Designing a minibinder for a cyanobacterial TIGR02449 family protein

How does a small protein grip a surface that is partly oily and partly charged? The target, a TIGR02449 family protein from Cyanobacteriota, presents a mostly helical site where methionine, leucine, isoleucine and alanine lie among arginines, an aspartate and other polar residues. A binder has to cover the oily parts while leaving the polar groups with partners or access to water.

The target sequence is: MSEISELTSLEQATLQELAETIAELEQYRERLENDTLLMAQRAKISKSQALASLKPQLDRIDAQLEALRQQHVTLVEGQ

The starting binder, 83 residues long, is: SREERERRALQAVRERVEEIAETGDPEELKEAIKLAKEFVDSFDDPDLAAEAFIQFFAIFRSRFEAAGEDLEELEEAFLEILD

In silico complex, binder last:
């Protein structure tokens, strides 16, 4: 019983750490996009062109988020 | 073609800027910003210049934030490119 309880507590801590990492990366993505779009506006660069130019960096972040979200799902389902 | 050469140059300089930005050294970052400004000014194609501007800003912003550097100082440096 105590061994099962210990594993459950470790799994909950891991799930929380993963959720926090996902949230931090989501906030980082939002700050990067928002600040870059504001800078584009000040530089008189269109929003659509700025988003197209930023796409490679946003795609890398989105791939990281997808991998983390899949890990989170896998861990939850493996319970 | 000229467009193809400028796009290859953008890719090469972007890779160089990313390498320098990984150091996190504030003085090296300031010098890399000067290089980026000069490179953006060298483009004949205004669309490529805008693309370079956005990509370089995003790269430097990520590194300035990670290094705890002043983001307003970065923004001022990049606005000077548009003179």
């Amino acid at each position: 019983m105590s061994e099962i309880s210990e594993l459950t507590s470790l799994e909950q801590a891991t799930l929380q750490e993963l959720a926090e990492t996902i949230a931090e990366l989501e906030q980082y993505r939002e700050r990067l996009e928002n600040d870059t779009l504001l800078m584009a506006q000040r530089a008189k660069i269109s929003k659509s062109q700025a988003l197209a130019s930023l796409k490679p960096q946003l795609d890398r972040i989105d791939a990281q988020l997808e991998a983390l979200r899949q890990q989170h799902v896998t861990l939850v389902e493996g319970q | 073609s000229r467009e193809e050469r400028e796009r290859r140059a953008l890719q090469a300089v972007r890779e160089r800027v990313e390498e320098i930005a990984e150091t996190g050294d504030p003085e090296e970052l300031k010098e890399a910003i000067k290089l980026a400004k000069e490179f953006v000014d060298s483009f004949d194609d205004p669309d490529l210049a805008a693309e370079a501007f956005i990509q370089f800003f995003a790269i430097f912003r990520s590194r300035f934030e990670a290094a705890g550097e002043d983001l307003e100082e970065l923004e001022e440096a990049f606005l000077e490119i548009l003179d």

All structures and binding outcomes here are computed predictions, and none is measured in an experiment. Each variant carries mutations in the binder and is compared with the current lead, the best design so far.

If the starting binder carried F57T, would it hold the target more firmly? No, far less firmly, according to the prediction. The binder's Phe57, in its third helix, rests against target Thr36 and Met39. With threonine there, the complex cannot be modelled with confidence, so there are no new contacts to read. A small polar side chain probably cannot cover the surface that the ring covers. The starting design remains the current lead.

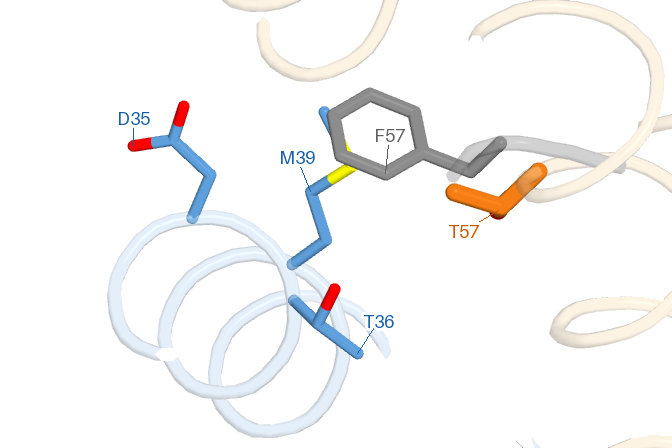
F57T near target Asp35, Thr36 and Met39, with the old side chain in gray, the new one in orange and target residues in blue. These views use one predicted model apiece and draw its polar contacts as dashes; the text counts only contacts that most of the models share.

Suppose we introduce Q55Y, A58Y and L82Y: what happens to binding? Predicted binding falls sharply. Binder Tyr58 reaches target Leu32 and Gln57, which alanine only grazes. However, Tyr55 gives up glutamine's hydrogen bond to the backbone of target Ser53, and Tyr82 loses leucine's contact with target Ala43. The salt bridge from binder Glu18 to target Arg60 also disappears. The added bulk may disturb the fit, though no single mutation can be blamed.

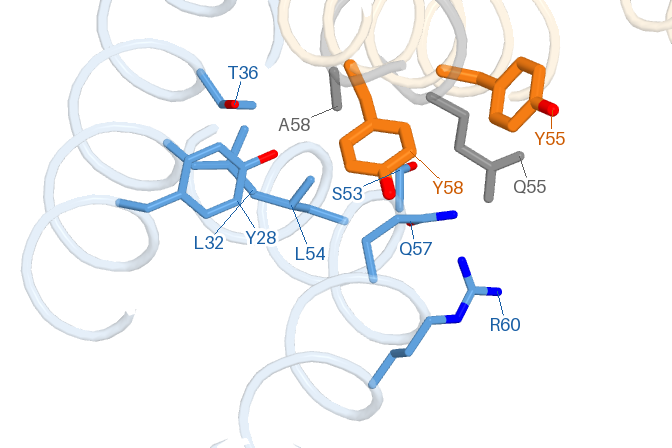
A58Y and Q55Y near target Leu32, Ser53 and Gln57.

Is R61Y bad news for binding? No, it is predicted to be good news. Binder Arg61 forms a salt bridge with target Asp35, but it also brings a positive charge close to target Arg31. Tyrosine keeps the packing against target Arg31, Leu32 and Asp35, adds target Tyr28, and hydrogen bonds to Asp35. A neutral ring with a polar tip plausibly suits this mixed patch because it satisfies the aspartate without repelling the arginine. This variant becomes the current lead.

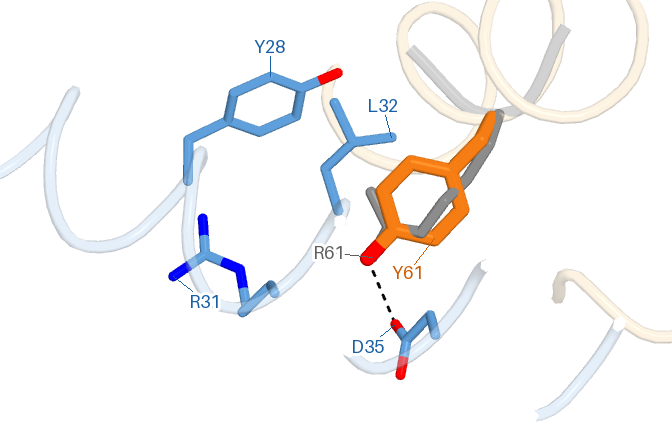
R61Y beside target Tyr28, Arg31, Leu32 and Asp35.

What are E51Q, F53M and I59M likely to do to binding? The prediction is that they diminish it greatly. Binder Phe53 spans target Met39, Ala43 and Ile45, whereas methionine misses Ala43. Binder Gln51 loses glutamate's packing against target Ser53, and position 59 only brushes the target with either side chain. Trading a broad ring for a flexible chain is a plausible cost, but its effect cannot be separated from the others.

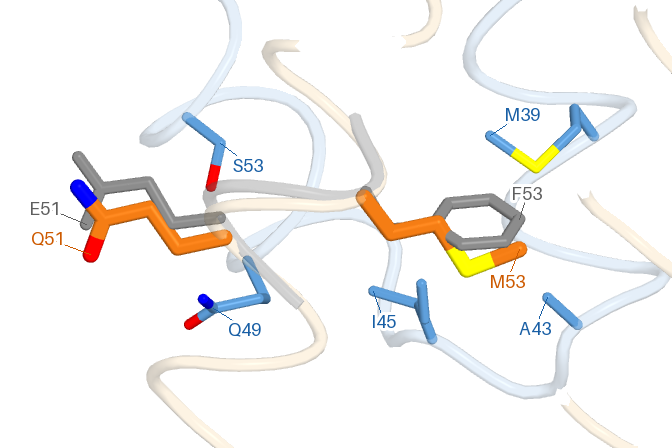
F53M and E51Q near target Met39, Ala43, Ile45, Gln49 and Ser53.

With A50G, S62G and A66R, would the binder hold on more firmly? No, it is expected to hold about as firmly as before. Binder Gly50 largely loses alanine's contact with target Ile45 and Gln49, Gly62 loses serine's hydrogen bond to target Tyr28, and Arg66 finds no lasting partner. The lost contacts seem dispensable, at least in this combination. The current lead stays.

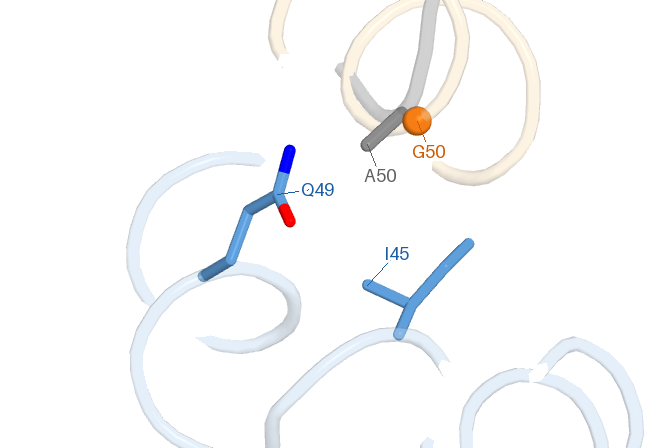
A50G beside target Ile45 and Gln49.

What happens if we introduce E51S? Predicted binding decreases. Binder Glu51 packs against target Ser53, and serine replaces that packing with a hydrogen bond. Nearby, binder Ala50 loses contact with target Gln49, binder Ile54 with target Leu54, and binder Gln55 loses its bond to the target backbone. Glutamate may help seat this stretch of helix, and the new hydrogen bond does not appear to repay what its neighbors lose.

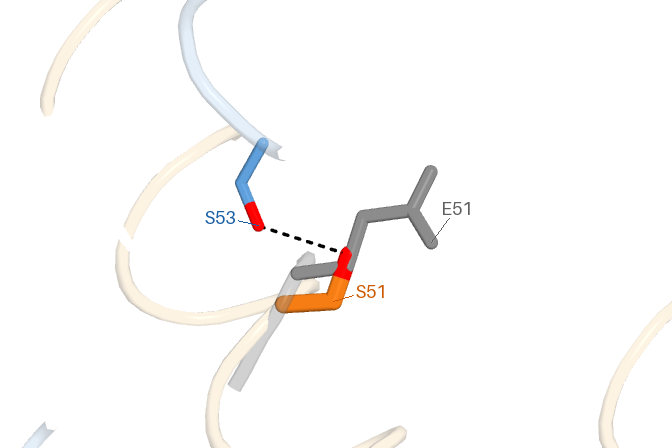
E51S beside target Ser53.

Would E51R be bad news for the binder? Yes, modelled binding is weaker. Arginine only skims target Gln49 and Ser53, and binder Ala50 and Ile54 lose the same contacts as with serine. Binder Arg14 also ends up near target Arg60, and binder Glu75 near target Asp35, both pairings of like charge. A long side chain alone does not seem to reproduce glutamate's fit.

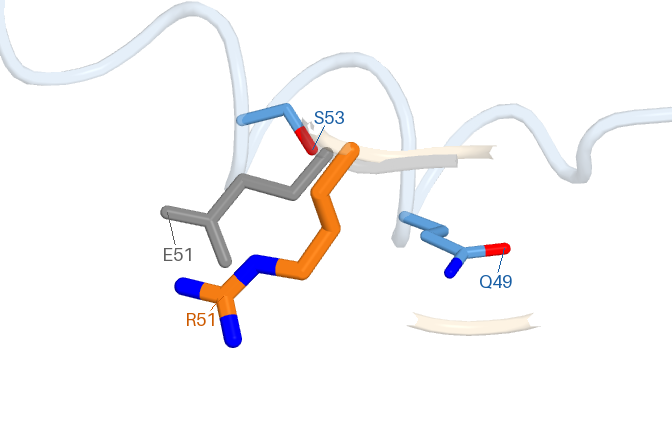
E51R near target Gln49 and Ser53.

What should we expect from D47V, Q55L and F57W? They are predicted to diminish binding. Binder Trp57 keeps the contacts with target Thr36 and Met39, reaches target Asp35, and hydrogen bonds to Thr36. But binder Val47 loses aspartate's hydrogen bonding to target Gln49, and Leu55 cannot make glutamine's bond to the backbone of target Ser53. The polar losses may outweigh the larger ring's gains, although tryptophan could itself be part of the problem.

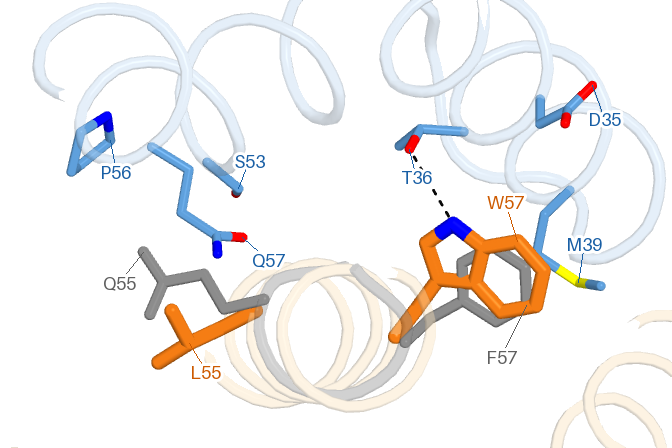
F57W and Q55L near target Asp35, Thr36, Met39 and Ser53.

If the binder carried D41R, L48V and A49F, would it grip more firmly? Yes, more firmly in the prediction. Position 41 lies in the binder's second helix and positions 48 and 49 in its third, and none touches the target consistently before or after. Binder Gln55 gains packing against target Ser53, but the contacts do little to explain the result. An effect on the binder's own fold is possible. All three mutations are carried into the new current lead.

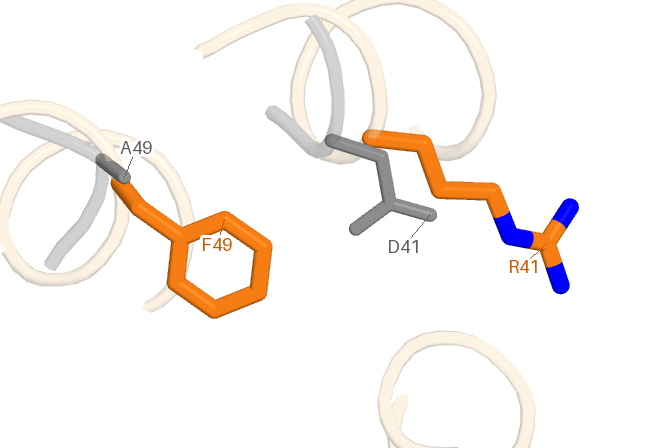
D41R and A49F, with no target residue close enough to be drawn.

Suppose we introduce E51K, E75K and L79A: how does binding respond? Predicted binding stays about where it is. In the binder's fourth helix, Lys75 turns glutamate's repulsion with target Asp35 into a salt bridge and still touches target Met39. Meanwhile, binder Lys51 makes little contact with target Ser53, and Ala79 gives up most of leucine's packing against target Met39 and Arg42. A gain and a loss may cancel here. The current lead is kept.

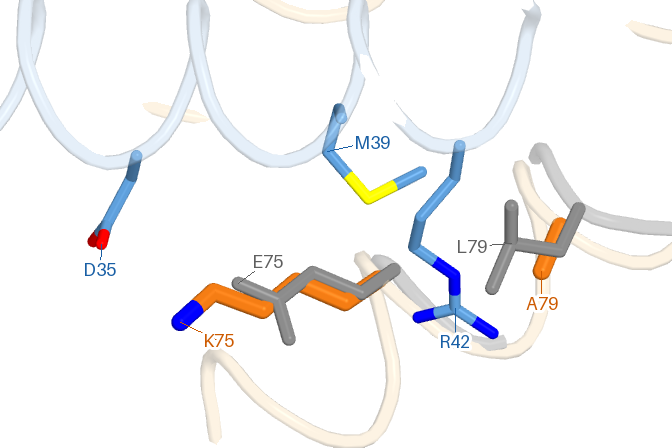
E75K and L79A near target Asp35, Met39 and Arg42.

Does A50W spell trouble for binding? Yes, the prediction is for weaker binding. Tryptophan touches target Ile45 and Gln49, just as the binder's alanine does, so its bulk buys no new partner. Binder Asp47 loses a hydrogen bond to target Gln49, and binder Gln55 its packing against target Ser53. Since glycine is tolerated here in combination, the likely problem is too little room for a large ring.

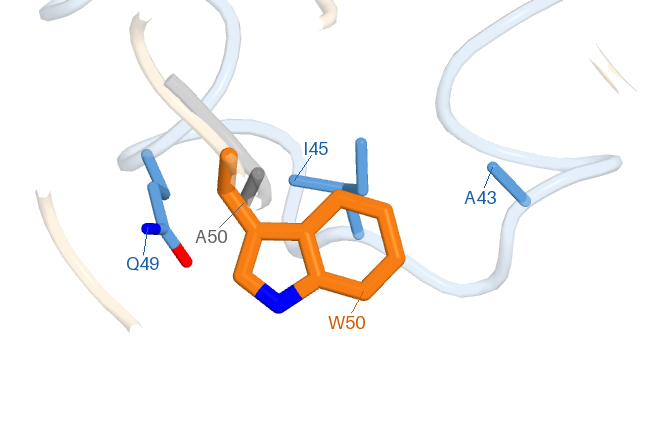
A50W near target Ala43, Ile45 and Gln49.

What are A50Y, E51Q and I54L likely to do? They are expected to weaken binding. Binder Tyr50 keeps target Ile45 but loses target Gln49, and binder Asp47 again loses a hydrogen bond to that glutamine. Binder Gln51 still rests against target Ser53. The binder's Ile54 sits among target Thr36, Ala40, Ile45, Ala50, Ser53 and Leu54, and leucine reaches all but the last. Crowding at binder position 50 would echo the tryptophan result, though the altered shape at 54 or the lost charge at 51 may contribute.

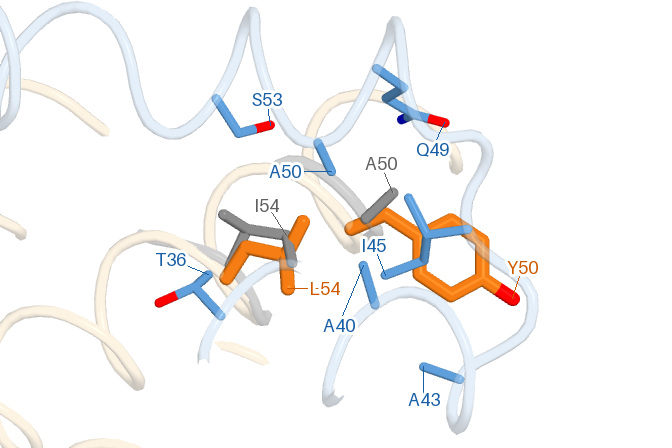
I54L and A50Y among target Thr36, Ala40, Ile45, Ala50 and Ser53.

With A12E, D44E and E65D, would the hold be firmer? No, the modelled hold is about the same. Binder positions 12 and 44 have no lasting contact with the target either way. Binder Asp65, though shorter than glutamate, preserves both the packing against target Tyr28 and the salt bridge with target Arg31. Either acid appears to serve, and the current lead stands.

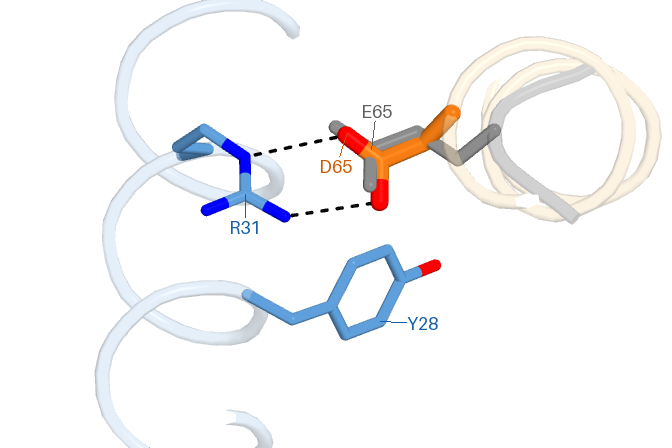
E65D beside target Tyr28 and Arg31.

What happens when we introduce F78M? Predicted binding holds steady. Phenylalanine and methionine at binder position 78 both only graze target Met39, and binder Gln55 loses its packing against target Ser53 without evident cost. A ring so lightly engaged probably has little to lose. The mutation is not kept.

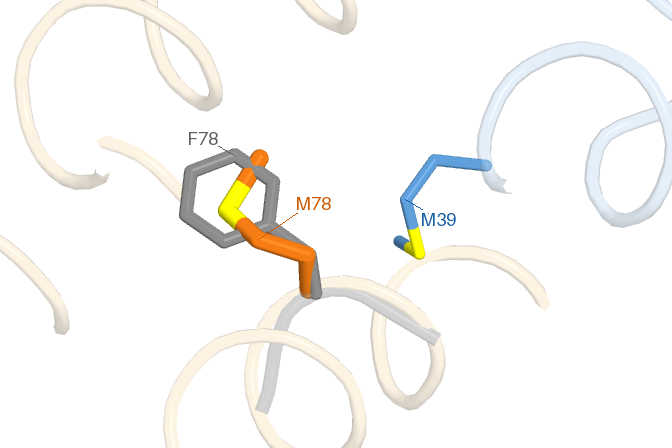
F78M near target Met39.

Is Y61A bad news for binding? Yes, predicted binding falls. Alanine gives up the binder tyrosine's packing across target Tyr28, Arg31, Leu32 and Asp35, along with the hydrogen bond, and retains only a faint touch on Leu32. Binder Ser62, Glu65 and Leu71 pick up contacts with this patch but do not make up the difference. Alanine avoids charge repulsion just as tyrosine does, which suggests that the ring's coverage and hydrogen bonding have value of their own.

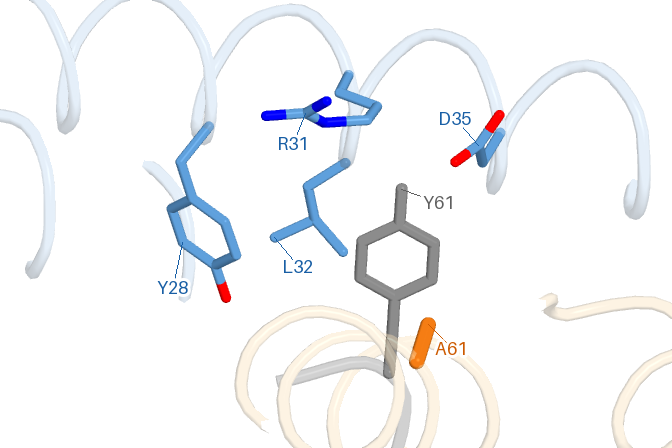
Y61A near target Tyr28, Arg31, Leu32 and Asp35.

What is L82V likely to do to binding? Essentially nothing, the prediction says. Near the binder's C-terminus, valine touches target Ala43 as leucine does. The smaller hydrocarbon seems sufficient, and the current lead is unchanged.

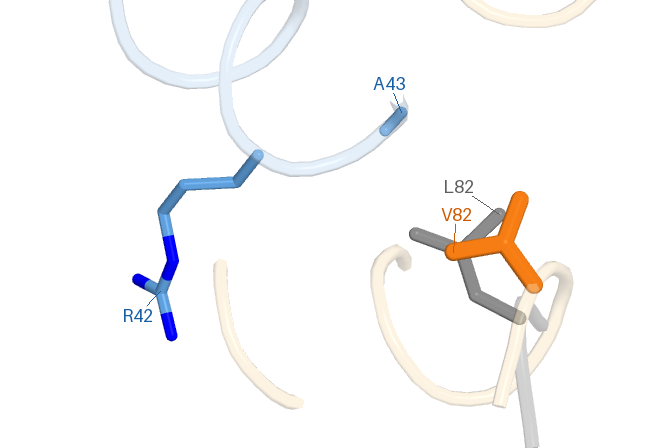
L82V near target Arg42 and Ala43.

If the binder carried L79A alone, would it hold more firmly? No, it is predicted to hold about as firmly as before. Alanine loses most of leucine's contact with target Met39 and Arg42, while binder Leu82 gains contact with Arg42 and perhaps compensates. This suggests that any cancellation in the earlier combination lies between E51K and E75K. Leu79 is retained.

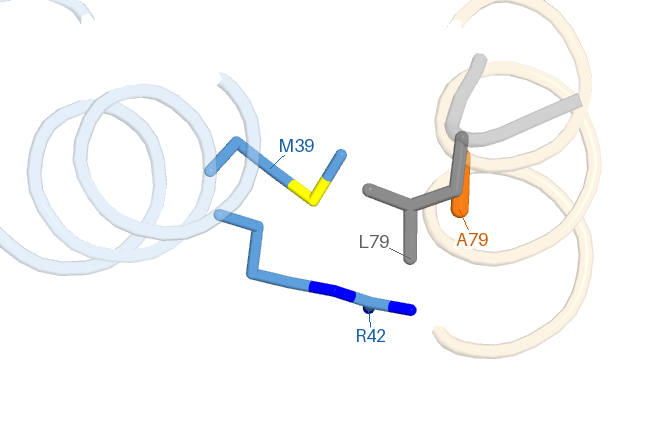
L79A near target Met39 and Arg42.

The best design overall carries D41R, L48V, A49F and R61Y. It is predicted to bind better than the starting design, and its interface is modelled with confidence.

Its sequence is: SREERERRALQAVRERVEEIAETGDPEELKEAIKLAKEFVRSFDDPDVFAEAFIQFFAIFYSRFEAAGEDLEELEEAFLEILD

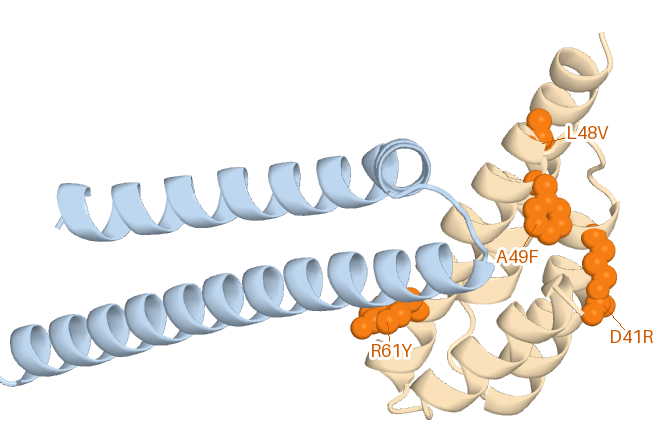
The whole final complex, with the target in pale blue, the binder in pale orange and side chains that differ from the start as orange spheres.

What does this target want from a binder? The predictions favor a hydrophobic ridge along the binder's third helix. Phe57 covers target Thr36 and Met39, and shrinking it to threonine is very costly. Phe53 and Ile54 cover the surface around target Ile45 and look worth keeping, though they change only alongside other mutations. At binder position 61, the predictions favor tyrosine over arginine or alanine, probably because it covers the patch from target Tyr28 to Asp35 and offers a hydrogen bond without a positive charge.

Around that ridge, the predictions favor a small residue at binder position 50 and glutamate at 51. They are also consistent with keeping binder Asp47 and Gln55 as hydrogen bonding partners for target Gln49 and Ser53, and either acid at 65 facing target Arg31. Binder positions 78, 79 and 82 tolerate smaller nonpolar side chains, while Arg41, Val48 and Phe49 are favored as a group for reasons that remain unclear. The changes to avoid are bulky rings at binder position 50, serine or arginine at 51, and small side chains in place of the rings at 57 and 61.